The target is a bacterial dinitrogenase iron-molybdenum cofactor biosynthesis domain-containing protein.

Target sequence: MKIGLLCDALGYKLMGAENAGHVKIYTIEDGALHEEEVKRIGDTGKLDVLIGKTMSESVVNSVDADIYLLSGADWVIKALEGYVMGTENMKKYRR

Starting nanobody, numbered sequentially along the chain: DVQLQESGGGSVQAGGSLTLSCTASGLVNDGYDMGWYRQAPGKERELIATILSSGFLLYKDSVQGRFIITRDNTGDNTKSTVTLQMNRLKPEDTAVYYCNTLDSITFEQTWGQGTRVTVSS

This is the structural model for those sequences.
């Protein structure tokens, strides 16, 4: 499973679509981290999930992924926790 | 200011065990995440194991089941210690291991000085 999070250039801060230039991508297999990488938006390849503080129509239309909004976390690692554990208030973005 | 003191490490034969320890001091809240990263020569620093302030655990797949991260909850809220128990070590585990703290309120990261682990075949 590939989980993308809208982020800053270093891949630490969770961002909204209006401010993000990059996506942090975690590849999770059997509950373990297989790979982590930072890519520019538009250069991510296939994602299963995309998470951001906000979304734009252009970002939503550029991916074929389940999209979630999370405004209560400022770190990509915290947003990953929220998705994996289901303990954060994530809202699914309706297309 | 958060200060990290790392200990442990060294050289072992393949199949051996080592324990790394990291004590963060100068903590001002209970929202610090802690973890271990490693960097082999010529490679990027990679996450090995993390334990968030919530207790959430994440392991790199290459170490899952062999490495165990634990966090000691002391009565002194200015300090926190994490331990990485490394079992069934392999030559590919050879790297410098860095402790990391992340303050969820200030967004500041603090890195340890690094602890060398060498695993001989």
């Amino acid at each position: 499973m590939k989980i993308g999070l809208l982020c800053d250039a270093l891949g630490y801060k969770l961002m909204g679509a209006e401010n993000a230039g990059h996506v942090k991508i975690y590849t999770i297999e059997d509950g373990a981290l297989h790979e982590e990488e930072v890519k520019r938006i538009g250069d991510t390849g296939k994602l299963d999930v995309l998470i951001g503080k906000t979304m734009s129509e252009s970002v939503v239309n550029s991916v074929d992924a389940d999209i979630y909004l999370l405004s209560g976390a400022d770190w990509v690692i915290k947003a990953l926790e929220g998705y994996v554990m289901g303990t954060e208030n994530m809202k699914k973005y309706r297309r | 200011d958060v200060q990290l003191q790392e200990s442990g490490g060294g050289s072992v034969q393949a199949g051996g065990s080592l324990t790394l320890s990291c004590t963060a001091s100068g903590l001002v809240n209970d929202g610090y995440d802690m973890g271990w990263y490693r960097q082999a020569p010529g490679k990027e620093r990679e996450l090995i194991a993390t334990i968030l302030s919530s207790g959430f655990l994440l392991y790199k797949d290459s170490v899952q089941g062999r490495f165990i991260i634990t966090r000691d909850n002391t009565g002194d809220n200015t300090k926190s210690t994490v331990t990485l128990q490394m079992n069934r070590l392999k030559p590919e585990d050879t790297a410098v291991y860095y402790c990391n703290t992340l303050d969820s309120i200030t967004f500041e990261q603090t890195w340890g000085q690094g602890t060398r682990v060498t695993v001989s075949s």

All structures and binding outcomes here were predicted computationally, not measured.

## Design 1

Changing the binder's Leu52 to Phe and Leu102 to Ile gave a large predicted gain over the starting nanobody. In CDR2, Phe52 kept leucine's contact with target Glu81 and also reached Ile77. In CDR3, Ile102 stayed against target Trp75 and added Lys78. Both probably covered more nonpolar surface, though neither can be credited alone. This design became the reference.

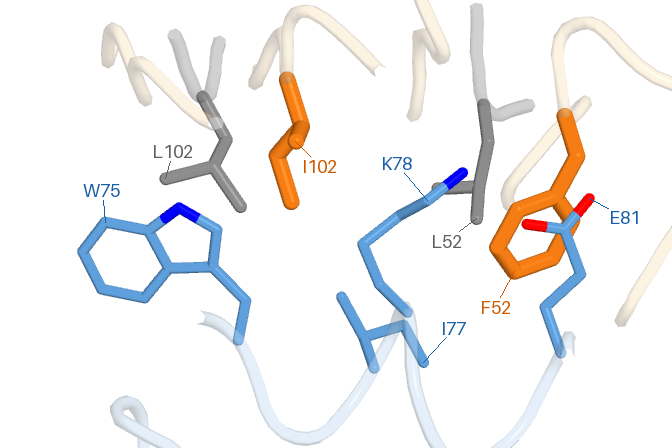
Leu52 to Phe and Leu102 to Ile near target Trp75, Ile77, Lys78 and Glu81, with old side chains gray, new ones orange and target residues blue. Throughout, dashed lines are the polar contacts of just the one model drawn; the text goes by what most predictions agree on, which may be fewer bonds.

## Design 2

Ser54 to Asp, in CDR2, produced a predicted loss. Serine had hydrogen-bonded to target Glu81, whereas aspartate lay against Met85 and put a negative charge beside that glutamate. Trading a hydrogen bond for repulsion was the likely cost, and Ser54 stayed.

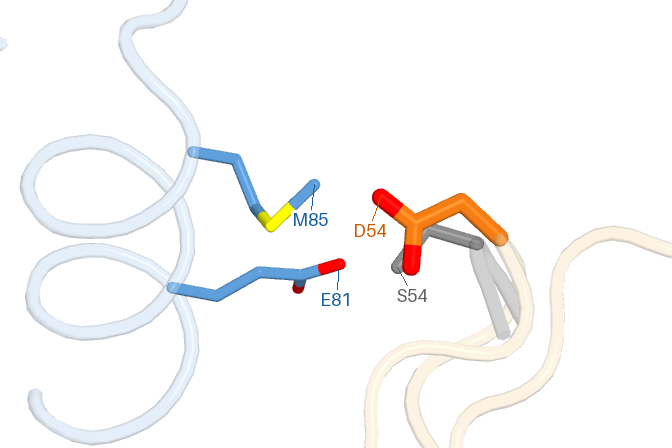
Ser54 to Asp beside target Glu81 and Met85.

## Design 3

Asp30 to Asn together with Phe107 to Asp brought a predicted gain. Position 30, in CDR1, made no steady contact either way. In CDR3, Phe107 had rested on target Gly72, Ala73, Asp74 and Lys78. Asp107 kept the backbone hydrogen bond to Trp75, lay against Asp74 and Trp75, and hydrogen-bonded to the Asp74 backbone despite their like charges. These mixed contacts did not clearly explain the gain. Both changes entered the reference.

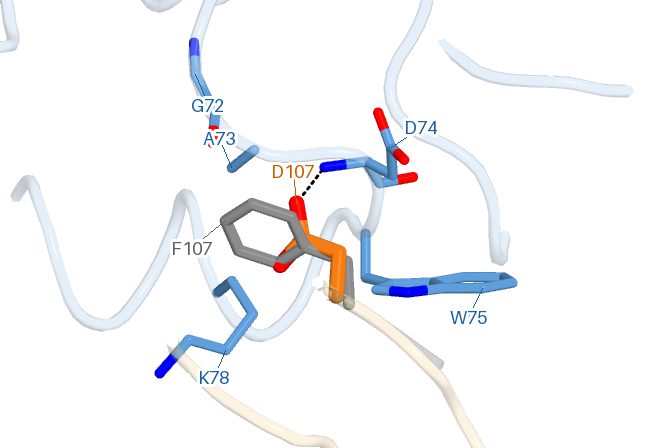
Phe107 to Asp with target Gly72, Ala73, Asp74, Trp75 and Lys78.

## Design 4

A predicted gain followed from Asp33 to Tyr, in CDR1. The aspartate had formed a salt bridge with target Lys78 but sat close to Glu81. Tyrosine removed that like-charge pairing and settled against Ile77.

Lys78 now paired with the binder's Asp107, which gave up some contact with target Asp74 and Trp75. The binder's Tyr32 also came against Lys78, and Phe56 against Glu81. The design plausibly benefited from nonpolar contact and less repulsion while the lysine still had a partner. It became the reference.

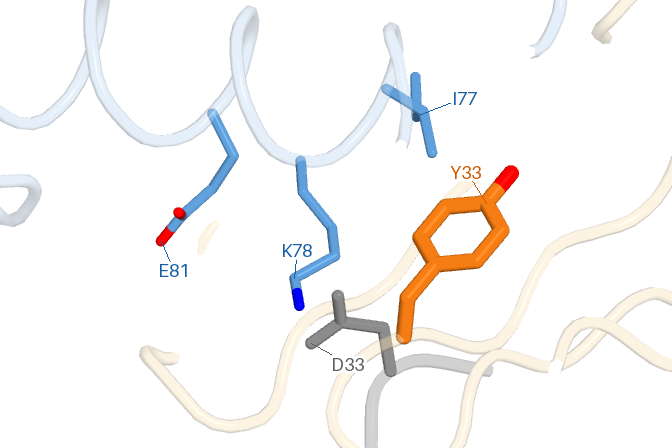
Asp33 to Tyr near target Ile77, Lys78 and Glu81.

## Design 5

Pairing Tyr32 to Leu with Leu58 to Pro caused a large predicted loss. Tyr32 had leaned on target Lys78 and hydrogen-bonded to Glu81 and Glu88, while leucine found no steady contact. In CDR2, Pro58 touched target Ile28, Gly31 and Ala32 but lost Leu33. Proline may also have strained the backbone next to the binder's Tyr59, which bonded to the Leu33 backbone. Either change could have been responsible, and neither was kept.

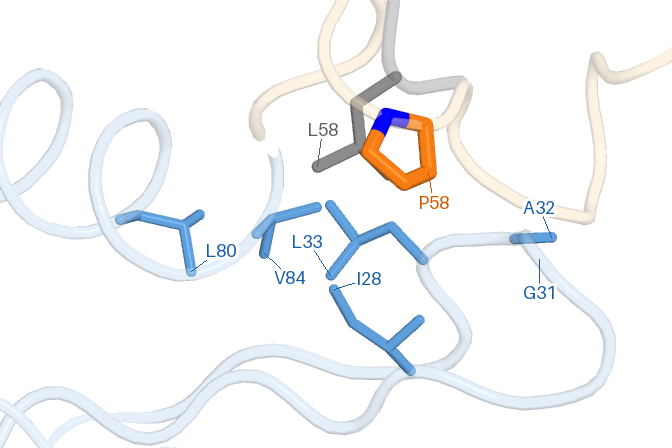
Leu58 to Pro with target Ile28, Gly31, Ala32, Leu33, Leu80 and Val84.

## Design 6

On its own, Asp107 to Tyr led to a predicted loss. The backbone hydrogen bond to target Trp75 survived, but the salt bridge to Lys78 disappeared. That bridge was apparently worth more than relief from the nearby negative charge of target Asp74. The reference kept Asp107.

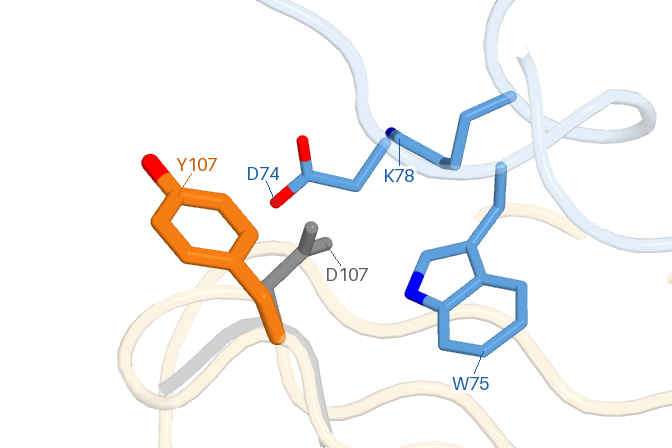
Asp107 to Tyr near target Asp74, Trp75 and Lys78.

## Design 7

With Met34 to Leu and Ile105 to Tyr, predicted binding was essentially unchanged. Neither position, in CDR1 and CDR3 respectively, held a steady target contact before or after, so belonging to a CDR did not make them part of the interface. The reference stood.

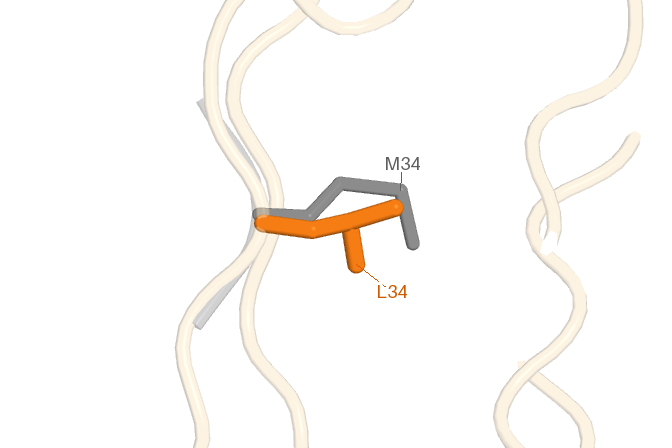
Met34 to Leu, with no target residue close enough to draw.

## Design 8

Ile102 to Arg, combined with Asp107 to Tyr, gave a large predicted loss. Isoleucine had fitted against target Trp75 and Lys78, but arginine only grazed Trp75 and Ile77, and Tyr107 again lacked the salt bridge. The binder also lost the Leu47 backbone bond to target Glu36 and the Gln109 contact with Trp75. Since Tyr107 alone had cost less, the long, charged arginine probably added to the damage. Both were discarded.

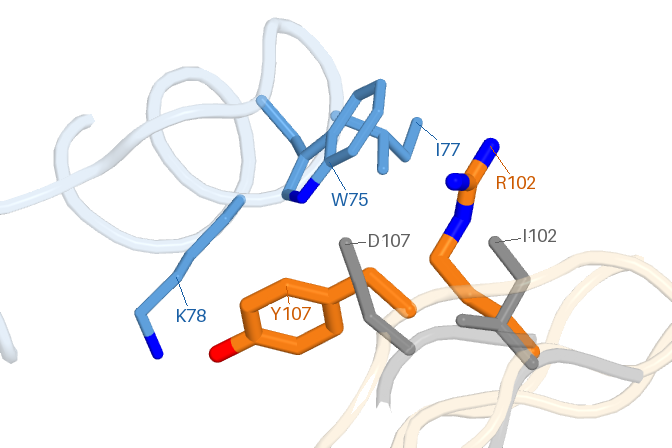
Ile102 to Arg and Asp107 to Tyr near target Trp75, Ile77 and Lys78, with the old binder laid onto the new pose.

## Design 9

The result of Phe52 to Arg plus Ser54 to Asn was a predicted loss. Arg52 formed a salt bridge with target Glu81 and touched Met85, but left Ile77. Asn54 merely brushed Met85 and lacked serine's hydrogen bond to Glu81. The new charge pair seemingly could not repay what the two positions gave up, so the reference remained.

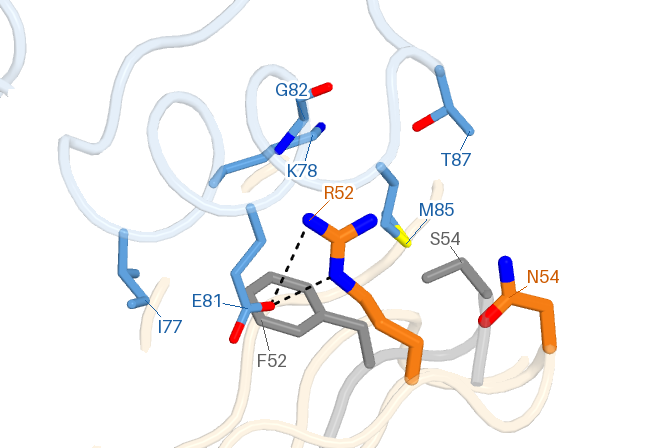
Phe52 to Arg and Ser54 to Asn with target Ile77, Lys78, Glu81, Gly82, Met85 and Thr87.

## Design 10

Met34 to Leu alone made no appreciable predicted difference. Both hydrophobic side chains stayed clear of steady target contact, and Met34 was retained.

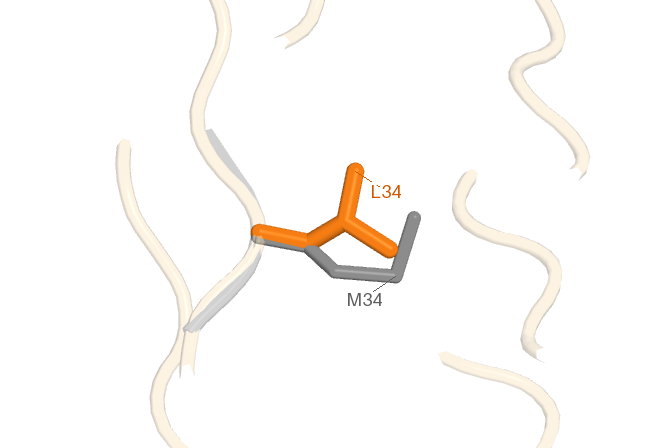
Met34 to Leu, with no target residue within drawing range.

## Design 11

Tyr32 to Phe and Phe52 to Tyr left predicted binding about level. Phe32 still lay on target Lys78 but, lacking a hydroxyl, lost the hydrogen bonds to Glu81 and Glu88. Tyr52 stayed on Glu81 and hydrogen-bonded to the Ile77 backbone. Either the rings mattered more than the hydroxyls or the two effects cancelled. Neither change was adopted.

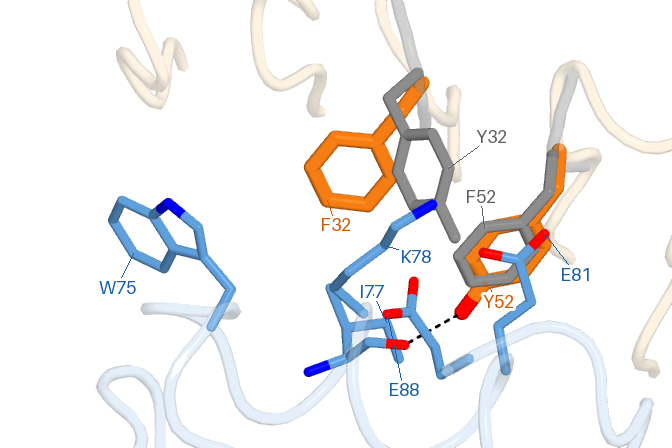
Tyr32 to Phe and Phe52 to Tyr near target Trp75, Ile77, Lys78, Glu81 and Glu88.

## Design 12

Thr50 to Trp with Ile102 to Glu resulted in a large predicted loss. In CDR2, threonine had scarcely reached target Ile77, whereas tryptophan contacted Tyr26, Ile77 and Leu80. Glu102 touched and hydrogen-bonded to Trp75 but lost Lys78. The binder's Asp107 also lost its salt bridge, and Trp111 left target Tyr12. The bulky ring may have displaced its neighbours, or the charge may have suited position 102 poorly. Both changes were dropped.

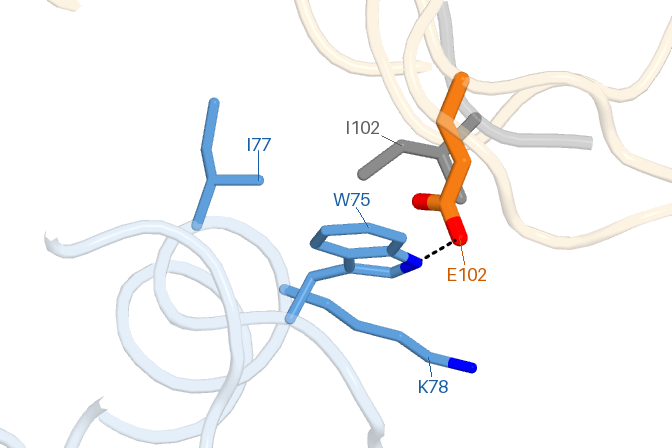
Ile102 to Glu near target Trp75, Ile77 and Lys78.

## Design 13

A large predicted loss came with Phe52 to Pro and Tyr59 to Phe. Pro52 touched target Glu81 but no longer Ile77, while Phe59 preserved the backbone hydrogen bond to Leu33. The binder's Tyr32 also left target Lys78, and its Glu46 approached the like charge of target Glu36. Proline was the likelier culprit, since it removed an aromatic ring and constrained the backbone, but it was not tested alone. The reference held.

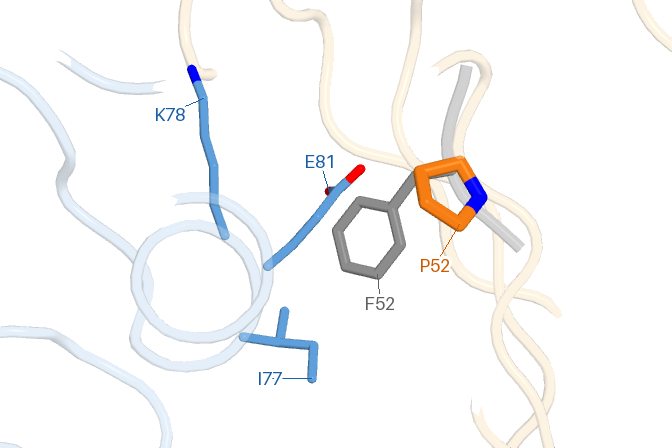
Phe52 to Pro near target Ile77, Lys78 and Glu81.

## Design 14

Combining Leu58 to Pro with Asp107 to Leu gave a large predicted loss. The binder could not be placed reliably, so its new contacts could not be interpreted. The changes removed both the leucine that had rested on target Ala32 and Leu33 and the charge that had paired with Lys78, possibly weakening separate anchors at once. Neither was carried forward.

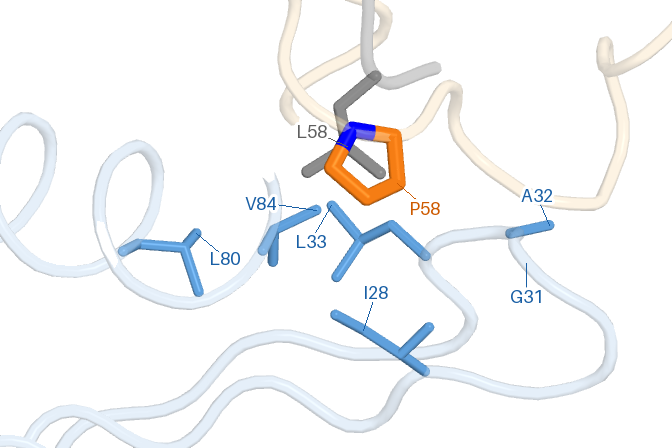
Leu58 to Pro with target Ile28, Gly31, Ala32, Leu33, Leu80 and Val84.

## Design 15

Phe56 to Tyr and Leu58 to Tyr, both in CDR2, together produced a large predicted loss. Tyr56 kept target Val84 and Met85 but lost Glu81. Tyr58 left Ala32 and Leu33 for Ile28, Leu80 and Val84. Larger, more polar side chains may have fitted this hydrophobic surface poorly, though their effects could not be separated. The reference was unchanged.

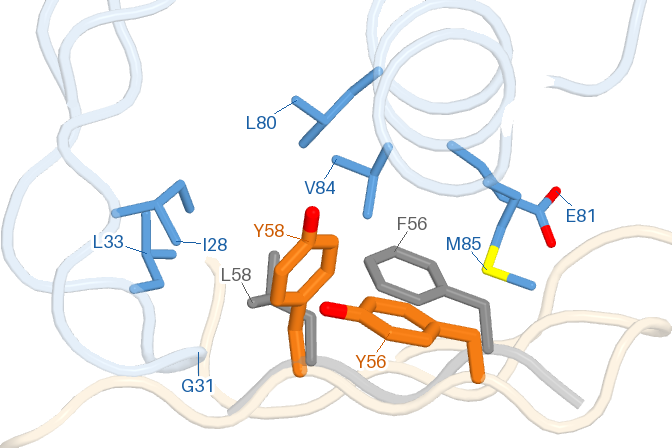
Phe56 to Tyr and Leu58 to Tyr with target Ile28, Gly31, Leu33, Leu80, Glu81, Val84 and Met85.

## Design 16

Ile105 to Tyr by itself yielded neither a clear predicted gain nor a loss. The larger side chain still found no steady target contact, and Ile105 stayed.

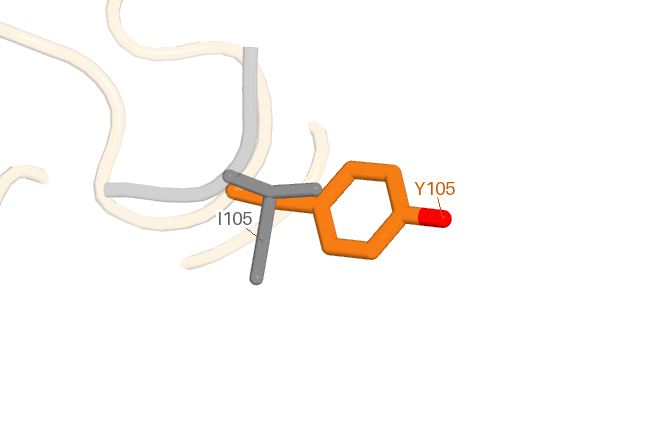
Ile105 to Tyr, with no target residue near enough to show.

## What the predictions favor

Design 4 was the best overall, with a confidently modelled interface and a large predicted gain over the start. It carried Asp30 to Asn, Asp33 to Tyr, Leu52 to Phe, Leu102 to Ile and Phe107 to Asp.

Final sequence: DVQLQESGGGSVQAGGSLTLSCTASGLVNNGYYMGWYRQAPGKERELIATIFSSGFLLYKDSVQGRFIITRDNTGDNTKSTVTLQMNRLKPEDTAVYYCNTIDSITDEQTWGQGTRVTVSS

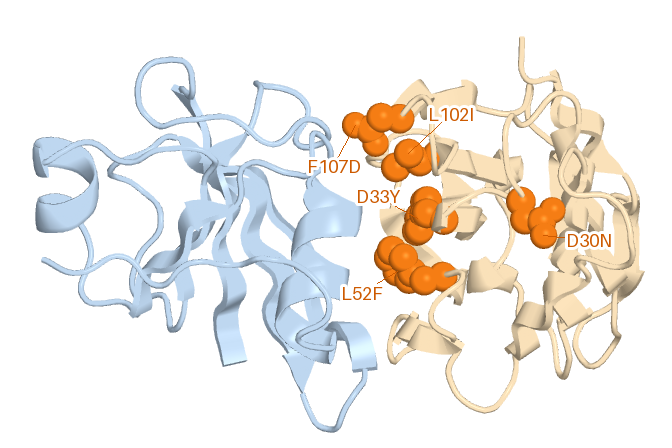
The final complex, with the target pale blue, the binder pale orange and side chains that differ from the start as orange spheres.

Along the target helix spanning Ile77 to Met85, the predictions favored aromatic side chains at binder positions 32, 33, 52 and 56, and a small hydrogen-bond donor, Ser54, facing Glu81. Beside target Trp75 and Lys78, they favored hydrophobic Ile102 and an aspartate at 107 to pair with the lysine. On the target's strands, Leu58 rested on Ala32 and Leu33, while the binder's Leu47, Tyr59 and Asp61 supplied backbone hydrogen bonds to Glu36 and Leu33. Positions 34 and 105 were indifferent to the changes tried.

The clearest things to avoid were an acid facing target Glu81, at binder position 33 or 54, and giving up the Asp107 salt bridge. Proline at 52 or 58, a charge at 102, Trp50, and tyrosines at 56 and 58 all appeared in designs with large predicted losses, though always alongside another change.